How does an antibody grip a surface that offers so little charge to pair with? On this antibiotic biosynthesis monooxygenase from an Acidimicrobiaceae bacterium, the site consists of two helical stretches and adjoining loops, rich in alanine, leucine and proline, with a few polar groups among them.

Target sequence: MLIVAGTINVDPADVPLLRAAAALMMAATHQEPGNIEYVFSVSVADPGNVQIFEIWESADDLEKHFTLPHMATFQSTLKELTITGRALHRYEVASSEPM

Starting antibody Fv: VH: QVQLQQSGAELVKPGASVKISCKASGVDLTKNLLNWVKQRPGKGLEWIGQILISEGATNYNGKFKGKATLTADKSSSTAYMQLSSLSSEDSAVYFCARFVLFPDDNNSNYWGQGTSVTVSS VL: DIQMTQTTSSLSASLGDRVTISCRASQDVSKYLNWYQQKPDGTVKLLIYYADKLGSGVPSRFSGSGSGTDYSLTISNLEQEDIATYFCQQLYIFPYTFGGGTKLEIK

Structures and binding changes alike are computed predictions, not measurements. Numbering is sequential along each chain. Each step modifies the parent sequence, the best design so far.

## Step 1

Problem: Is replacing heavy-chain leucine 33 with isoleucine, light-chain tyrosine 92 with lysine and light-chain phenylalanine 94 with histidine likely to hurt the interaction?

Solution: No, it is predicted to help, and this becomes the parent sequence. Heavy-chain residue 33, in CDR-H1, shifts from target Ala27 and Ala28 to Leu24 and Ala27. In light-chain CDR-L3, Lys92 only grazes the target, as tyrosine did. His94 gives up packing on target Pro69 but adds a hydrogen bond to Thr73, which phenylalanine cannot make. Their separate contributions are unknown.

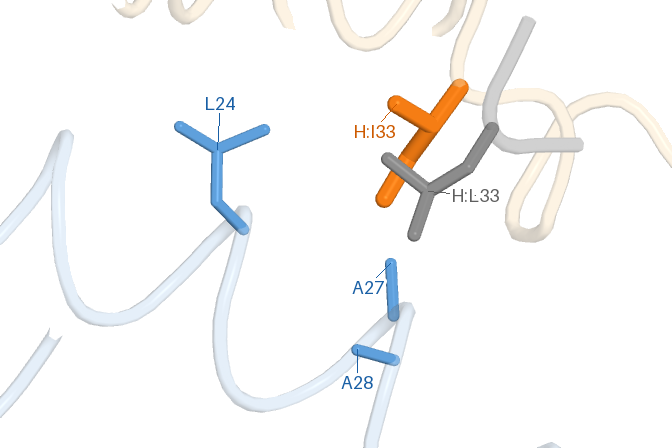
Heavy-chain leucine 33 (gray) to isoleucine (orange), with target Leu24, Ala27 and Ala28 (blue). Throughout, dashed lines are the polar contacts of just the one model drawn; the text counts only contacts that most of the models share.

## Step 2

Problem: Does changing heavy-chain alanine 57 to valine, heavy-chain phenylalanine 102 to methionine and light-chain leucine 91 to alanine at least match the parent sequence?

Solution: No, it is predicted to fall short. In CDR-H3, heavy-chain Phe102 lies against target Lys64 and Leu68, whereas methionine meets Pro33 instead, and neighboring Leu101 loses target Pro69. The other replacements keep their contacts, so losing the broad aromatic face may matter.

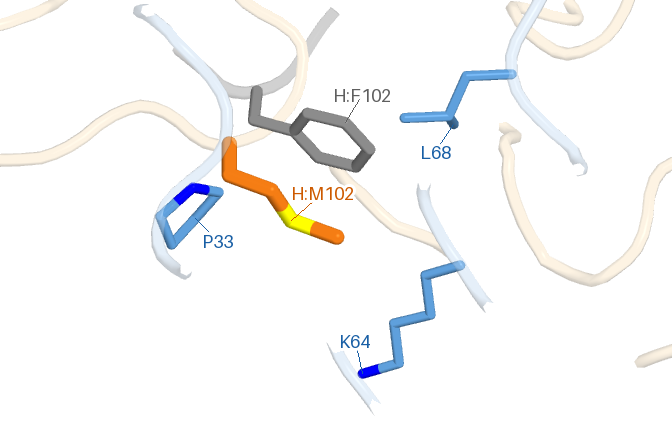
Heavy-chain phenylalanine 102 to methionine, with target Pro33, Lys64 and Leu68.

## Step 3

Problem: Is changing heavy-chain leucine 52 to methionine, heavy-chain phenylalanine 102 to tryptophan and light-chain leucine 91 to isoleucine expected to increase affinity?

Solution: No, a large decrease is expected, and no reliable pose emerges. In the parent sequence, heavy-chain Leu52 of CDR-H2 covers target Ala23 and Ala27. All three replacements stay hydrophobic, suggesting that shape matters too.

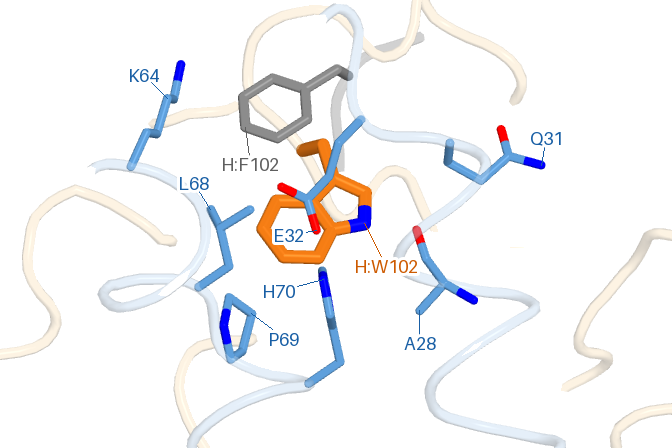
Heavy-chain phenylalanine 102 to tryptophan, laid onto the earlier pose, near target Gln31, Lys64 and Leu68.

## Step 4

Problem: Does changing heavy-chain phenylalanine 102 to valine, heavy-chain asparagine 107 to arginine and light-chain histidine 94 to arginine give a stronger predicted binder?

Solution: No, a much weaker one is predicted, with its placement uncertain. Valine shrinks the side chain covering target Leu68. Long, charged arginines replace the compact hydrogen-bond partners of target Gln31 and Thr73, and may fit poorly.

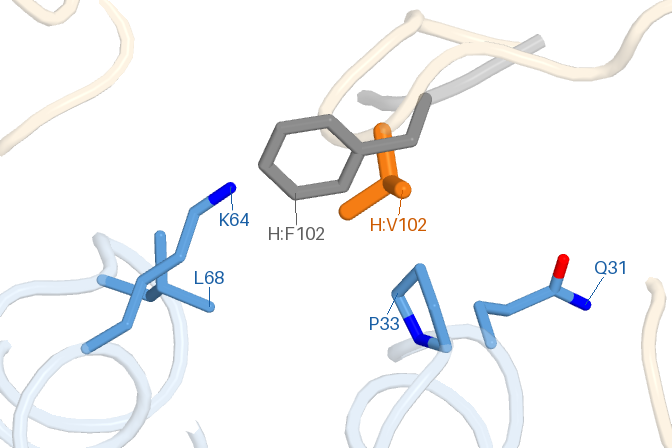
Heavy-chain phenylalanine 102 to valine, with target Gln31, Pro33, Lys64 and Leu68.

## Step 5

Problem: Is changing heavy-chain leucine 101 to aspartate, light-chain isoleucine 93 to serine and light-chain histidine 94 to tyrosine likely to hurt?

Solution: Yes, severely, in a prediction that settles on no dependable pose. Heavy-chain Leu101 rests on target Pro69, whose nonpolar ring would offer a carboxylate little. The light-chain replacements also alter the loop facing target Pro69 and Thr73, so the cause is unresolved.

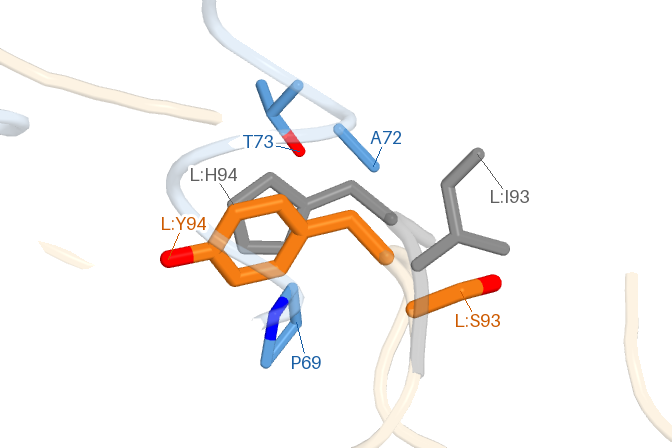
Light-chain histidine 94 to tyrosine and isoleucine 93 to serine, with target Pro69, Ala72 and Thr73.

## Step 6

Problem: With heavy-chain isoleucine 33 to leucine, heavy-chain serine 54 to glycine and light-chain histidine 94 to phenylalanine, does the variant clear the parent sequence's bar?

Solution: No, its predicted binding is lower. Heavy-chain Leu33 merely brushes target Leu24, and light-chain Phe94 packs on target Thr73 without the hydrogen bond. Heavy-chain position 54 makes no steady contact either way. The two reversions plausibly outweigh a new bond from light-chain Tyr32 to the target's Thr67 backbone.

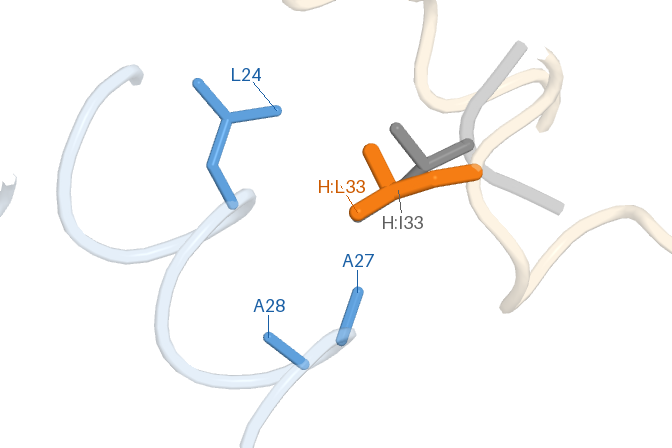
Heavy-chain isoleucine 33 to leucine, with target Leu24, Ala27 and Ala28.

## Step 7

Problem: Should we expect higher affinity from heavy-chain alanine 57 to valine, heavy-chain arginine 98 to leucine and light-chain tyrosine 32 to glycine?

Solution: No, a decrease is expected. Heavy-chain Val57 keeps target Ala20 and Leu24, while Leu98 loses a faint touch on target Gln31. Glycine strips light-chain CDR-L1 of a hydrogen bond to target Thr67 and packing on Leu68 and Pro69. Heavy-chain CDR-H3 also loses packing there, which new Gln31 contacts apparently cannot offset.

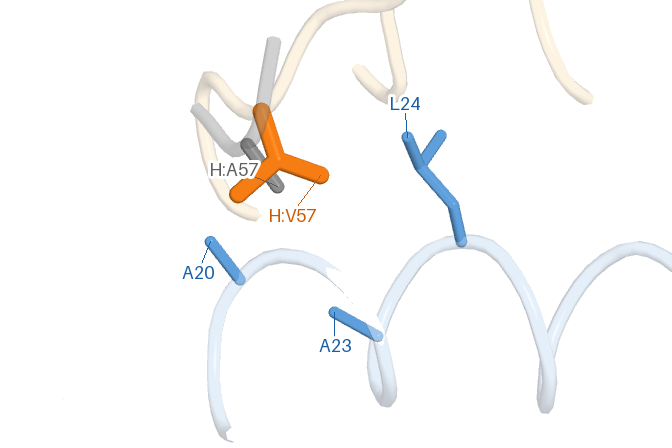
Heavy-chain alanine 57 to valine, with target Ala20, Ala23 and Leu24.

## Step 8

Problem: Is the variant with heavy-chain leucine 52 to arginine, heavy-chain asparagine 59 to glycine and light-chain tyrosine 32 to lysine modelled as a stronger binder?

Solution: No, it is modelled as far weaker and cannot be placed with confidence. Heavy-chain Asn59 makes only marginal contacts. The other replacements put charges where side chains covered the target's alanines and Leu68, a probable chemical mismatch.

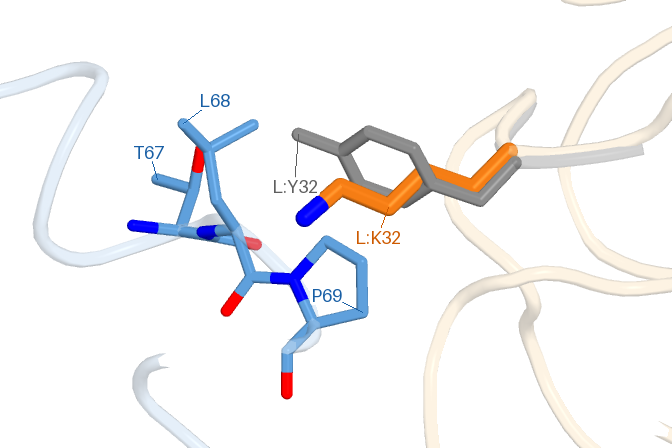
Light-chain tyrosine 32 to lysine, laid onto the earlier pose, with target Thr67, Leu68 and Pro69.

## Step 9

Problem: Are heavy-chain asparagine 106 to aspartate, light-chain tyrosine 32 to tryptophan and light-chain isoleucine 93 to glycine likely to harm the interaction?

Solution: No, they are predicted to help, and all three enter the parent sequence. Light-chain Trp32 keeps target Leu68 but gives up Pro69 and the Thr67 hydrogen bond. Light-chain Gly93 drops a glancing contact with target Pro69, and heavy-chain position 106 has no steady contact before or after. These contacts do not explain the gain, though the larger ring may cover Leu68 better.

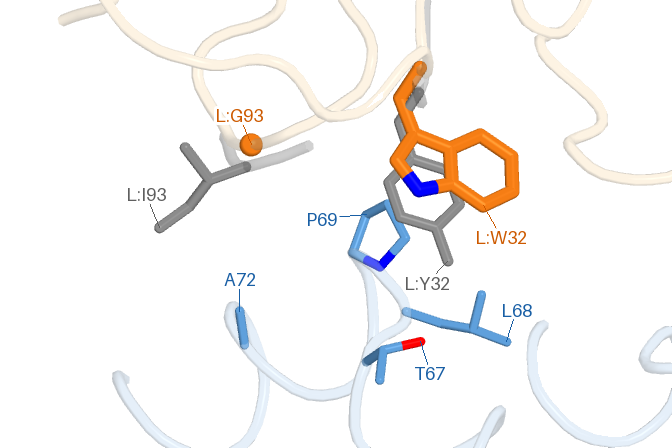
Light-chain tyrosine 32 to tryptophan and isoleucine 93 to glycine, with target Thr67, Leu68, Pro69 and Ala72.

## Step 10

Problem: Does changing heavy-chain isoleucine 33 to valine, heavy-chain leucine 101 to phenylalanine and light-chain leucine 91 to phenylalanine measure up to the new parent sequence?

Solution: No, it falls far short in the prediction. Shorter heavy-chain Val33 keeps target Leu24 but loses Ala27, and the phenylalanines only repeat the leucines' contacts with target Pro69. Heavy-chain Lys31 and Asn107 both lose their hydrogen bonds to target Gln31, perhaps because the added bulk shifts the loops.

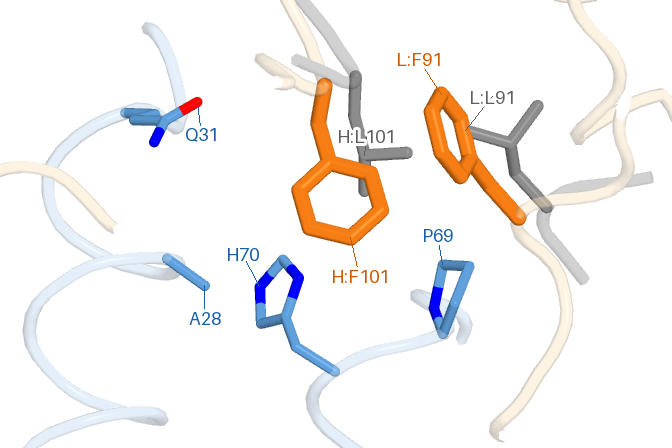
Heavy-chain leucine 101 and light-chain leucine 91 to phenylalanine, with target Ala28, Gln31, Pro69 and His70.

## Step 11

Problem: Are the heavy-chain replacements asparagine 59 to glutamine, valine 100 to isoleucine and phenylalanine 102 to leucine expected to raise affinity?

Solution: No, it is expected to drop. Heavy-chain Gln59 gains packing on target Leu24, while Ile100 loses a light touch on target Gln31. Heavy-chain Phe102 now spans target Glu32, Pro33 and Leu68, and leucine trades Pro33 for Gln31. A flat ring may suit this patch better.

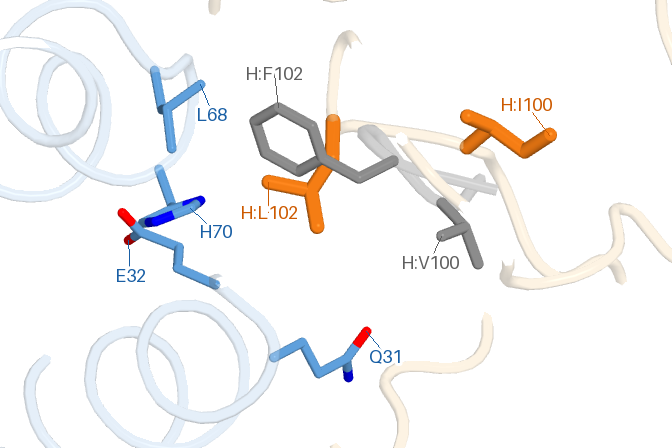
Heavy-chain phenylalanine 102 to leucine and valine 100 to isoleucine, the old binder laid onto the new pose, near target Gln31, Glu32 and Leu68.

## Step 12

Problem: Do heavy-chain leucine 52 to glutamate, asparagine 59 to leucine and phenylalanine 102 to threonine make a stronger predicted binder?

Solution: No, the prediction is much weaker. Heavy-chain Glu52 sets a charge against nonpolar target Leu24 and Ala27, Leu59 remains marginal, and small Thr102 retains only target Leu68. Contacts with target Gln31 and Pro69 also disappear. A new salt bridge from heavy-chain Asp104 to target Lys64 apparently cannot compensate.

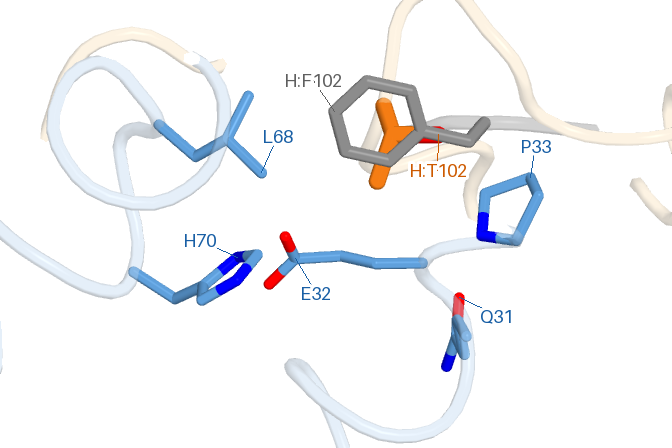
Heavy-chain phenylalanine 102 to threonine, the old binder laid onto the new pose, near target Glu32, Pro33 and Leu68.

## Step 13

Problem: Is changing heavy-chain threonine 30 to lysine, light-chain tryptophan 32 to tyrosine and light-chain alanine 51 to threonine likely to hurt?

Solution: Yes, it is predicted to. Light-chain Tyr32 keeps target Leu68 and recovers the Thr67 hydrogen bond, while the other positions remain peripheral. The contacts do not account for the decline, but ring size may count for more than that bond.

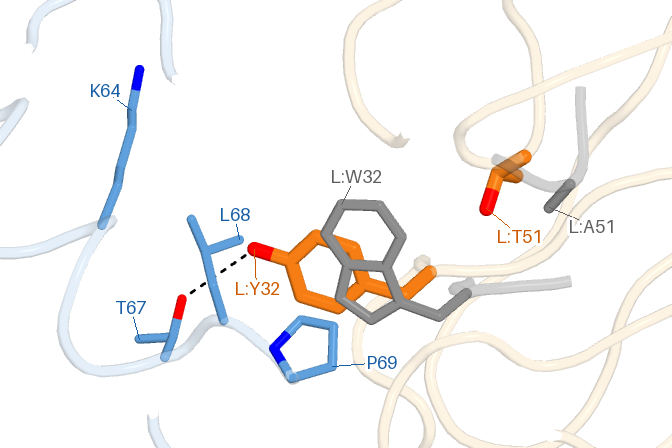
Light-chain tryptophan 32 to tyrosine and alanine 51 to threonine, near target Thr67 and Leu68.

## Step 14

Problem: Is the variant with heavy-chain leucine 52 to histidine, heavy-chain asparagine 107 to aspartate and light-chain leucine 91 to tyrosine at least as good as the parent sequence?

Solution: No, it is predicted to be far worse. Light-chain Tyr91 gains packing on target Pro69, but polar heavy-chain His52 only skims the target's Ala23 and Ala27. Heavy-chain Asp107 loses the hydrogen bond to target Gln31, possibly because aspartate lacks asparagine's side-chain donor.

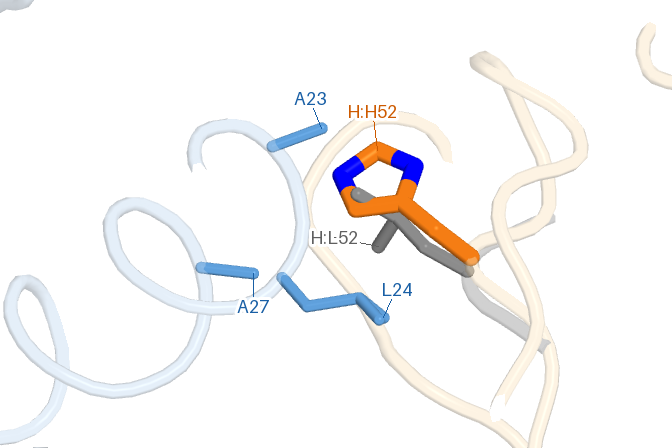
Heavy-chain leucine 52 to histidine, with target Ala23, Leu24 and Ala27.

## Step 15

Problem: Is an affinity increase expected from heavy-chain alanine 57 to aspartate, heavy-chain leucine 101 to tyrosine and light-chain leucine 91 to alanine?

Solution: No, a steep decrease is expected, with no trustworthy pose. Aspartate would bring charge to where alanine meets target Ala20 and Leu24, while the other replacements reshape the surface facing target Pro69. Any could contribute.

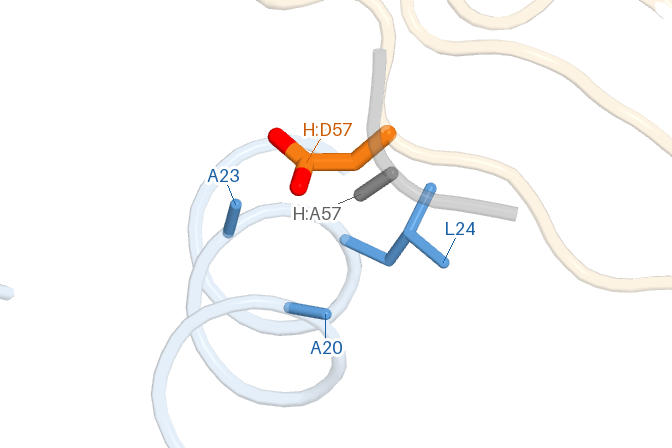
Heavy-chain alanine 57 to aspartate, with target Ala20, Ala23 and Leu24.

## Step 16

Problem: Is predicted binding stronger with heavy-chain threonine 30 to alanine, leucine 52 to threonine and alanine 57 to tyrosine?

Solution: No, it is predicted to be far weaker. Heavy-chain Thr52 trades target Ala23 and Ala27 for Leu24, while Tyr57 leaves Leu24 for target Arg19, Ala20 and Ala23. Heavy-chain Ala30 no longer grazes the helix, and Lys31 lets go of target Gln31. Swapping large and small side chains seems to unseat the loops.

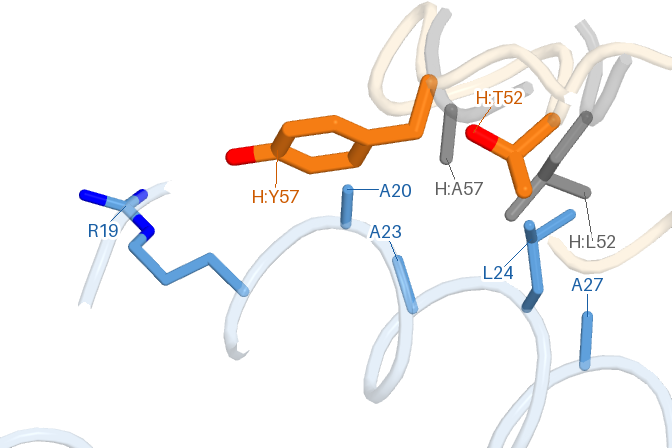
Heavy-chain alanine 57 to tyrosine and leucine 52 to threonine, with target Arg19, Ala20, Ala23, Leu24 and Ala27.

## Step 17

Problem: Are heavy-chain glutamate 55 to methionine, heavy-chain valine 100 to isoleucine and light-chain tryptophan 32 to tyrosine likely to hurt?

Solution: Yes, a loss is predicted. Heavy-chain Met55 keeps target Ala23, and light-chain Tyr32 keeps target Leu68. However, heavy-chain Ile100 and Asn107 both lose touch with target Gln31, which, along with the smaller ring, may explain the result.

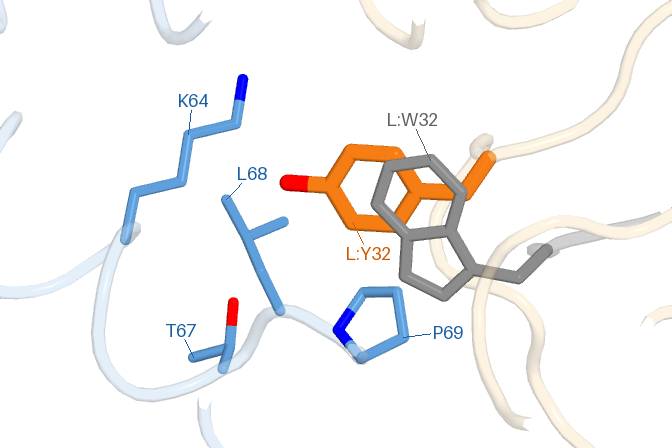
Light-chain tryptophan 32 to tyrosine, with target Lys64, Thr67, Leu68 and Pro69.

## Step 18

Problem: Does changing heavy-chain isoleucine 33 to leucine, light-chain tryptophan 32 to tyrosine and light-chain histidine 94 to phenylalanine match the parent sequence?

Solution: No, it is predicted to trail badly. Heavy-chain Leu33 slips from target Leu24 and Ala27 to Ala28, and Lys31 loses target Gln31. Light-chain Phe94 packs on target Pro69, whereas His94 by now only brushes Thr73. Light-chain Tyr32 and Lys92 gain hydrogen bonds to target Thr67, seemingly too little to offset the heavy-chain losses.

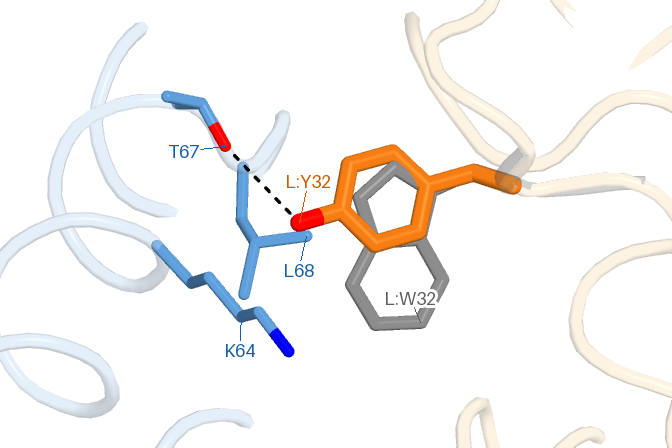
Light-chain tryptophan 32 to tyrosine, the old binder laid onto the new pose, with target Lys64, Thr67 and Leu68.

## What this target wants

The best design comes from step 9, carrying heavy-chain Ile33 and Asp106 and light-chain Trp32, Lys92, Gly93 and His94. Its predicted binding is far better than the starting antibody's, with moderate confidence in the interface.

Final sequence: VH: QVQLQQSGAELVKPGASVKISCKASGVDLTKNILNWVKQRPGKGLEWIGQILISEGATNYNGKFKGKATLTADKSSSTAYMQLSSLSSEDSAVYFCARFVLFPDDDNSNYWGQGTSVTVSS VL: DIQMTQTTSSLSASLGDRVTISCRASQDVSKWLNWYQQKPDGTVKLLIYYADKLGSGVPSRFSGSGSGTDYSLTISNLEQEDIATYFCQQLKGHPYTFGGGTKLEIK

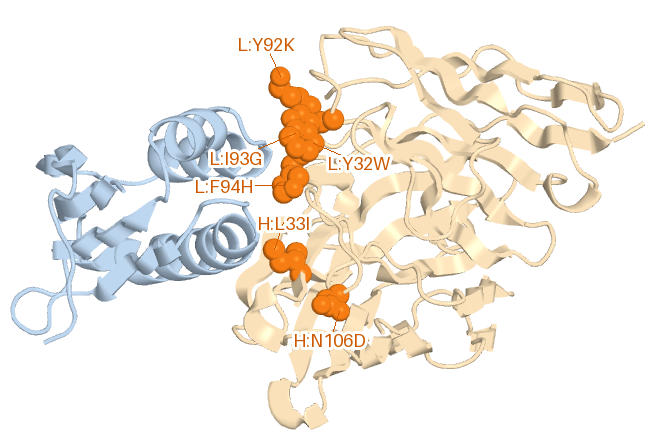
The final complex, target in pale blue and binder in pale orange, with changed side chains as orange spheres.

Because replacements come in groups, individual preferences are inferences. The predictions favor closely fitted aliphatic side chains against the target helix from Ala20 to Ala27: heavy-chain Ile33, Leu52 and small Ala57. They favor heavy-chain Leu101 on target Pro69, and two aromatic rings, heavy-chain Phe102 and light-chain Trp32, on target Leu68. Target Gln31 supplies the polar anchor, bonding to heavy-chain Asn107 and the backbone of heavy-chain Lys31. Histidine is favored at light-chain 94, although its hydrogen bond does not persist.

The predictions disfavor charges on the nonpolar patches, extra bulk at heavy-chain 57 and 101, replacing heavy-chain Leu52, Phe102 or light-chain Leu91, and gaining contacts elsewhere at the expense of target Gln31.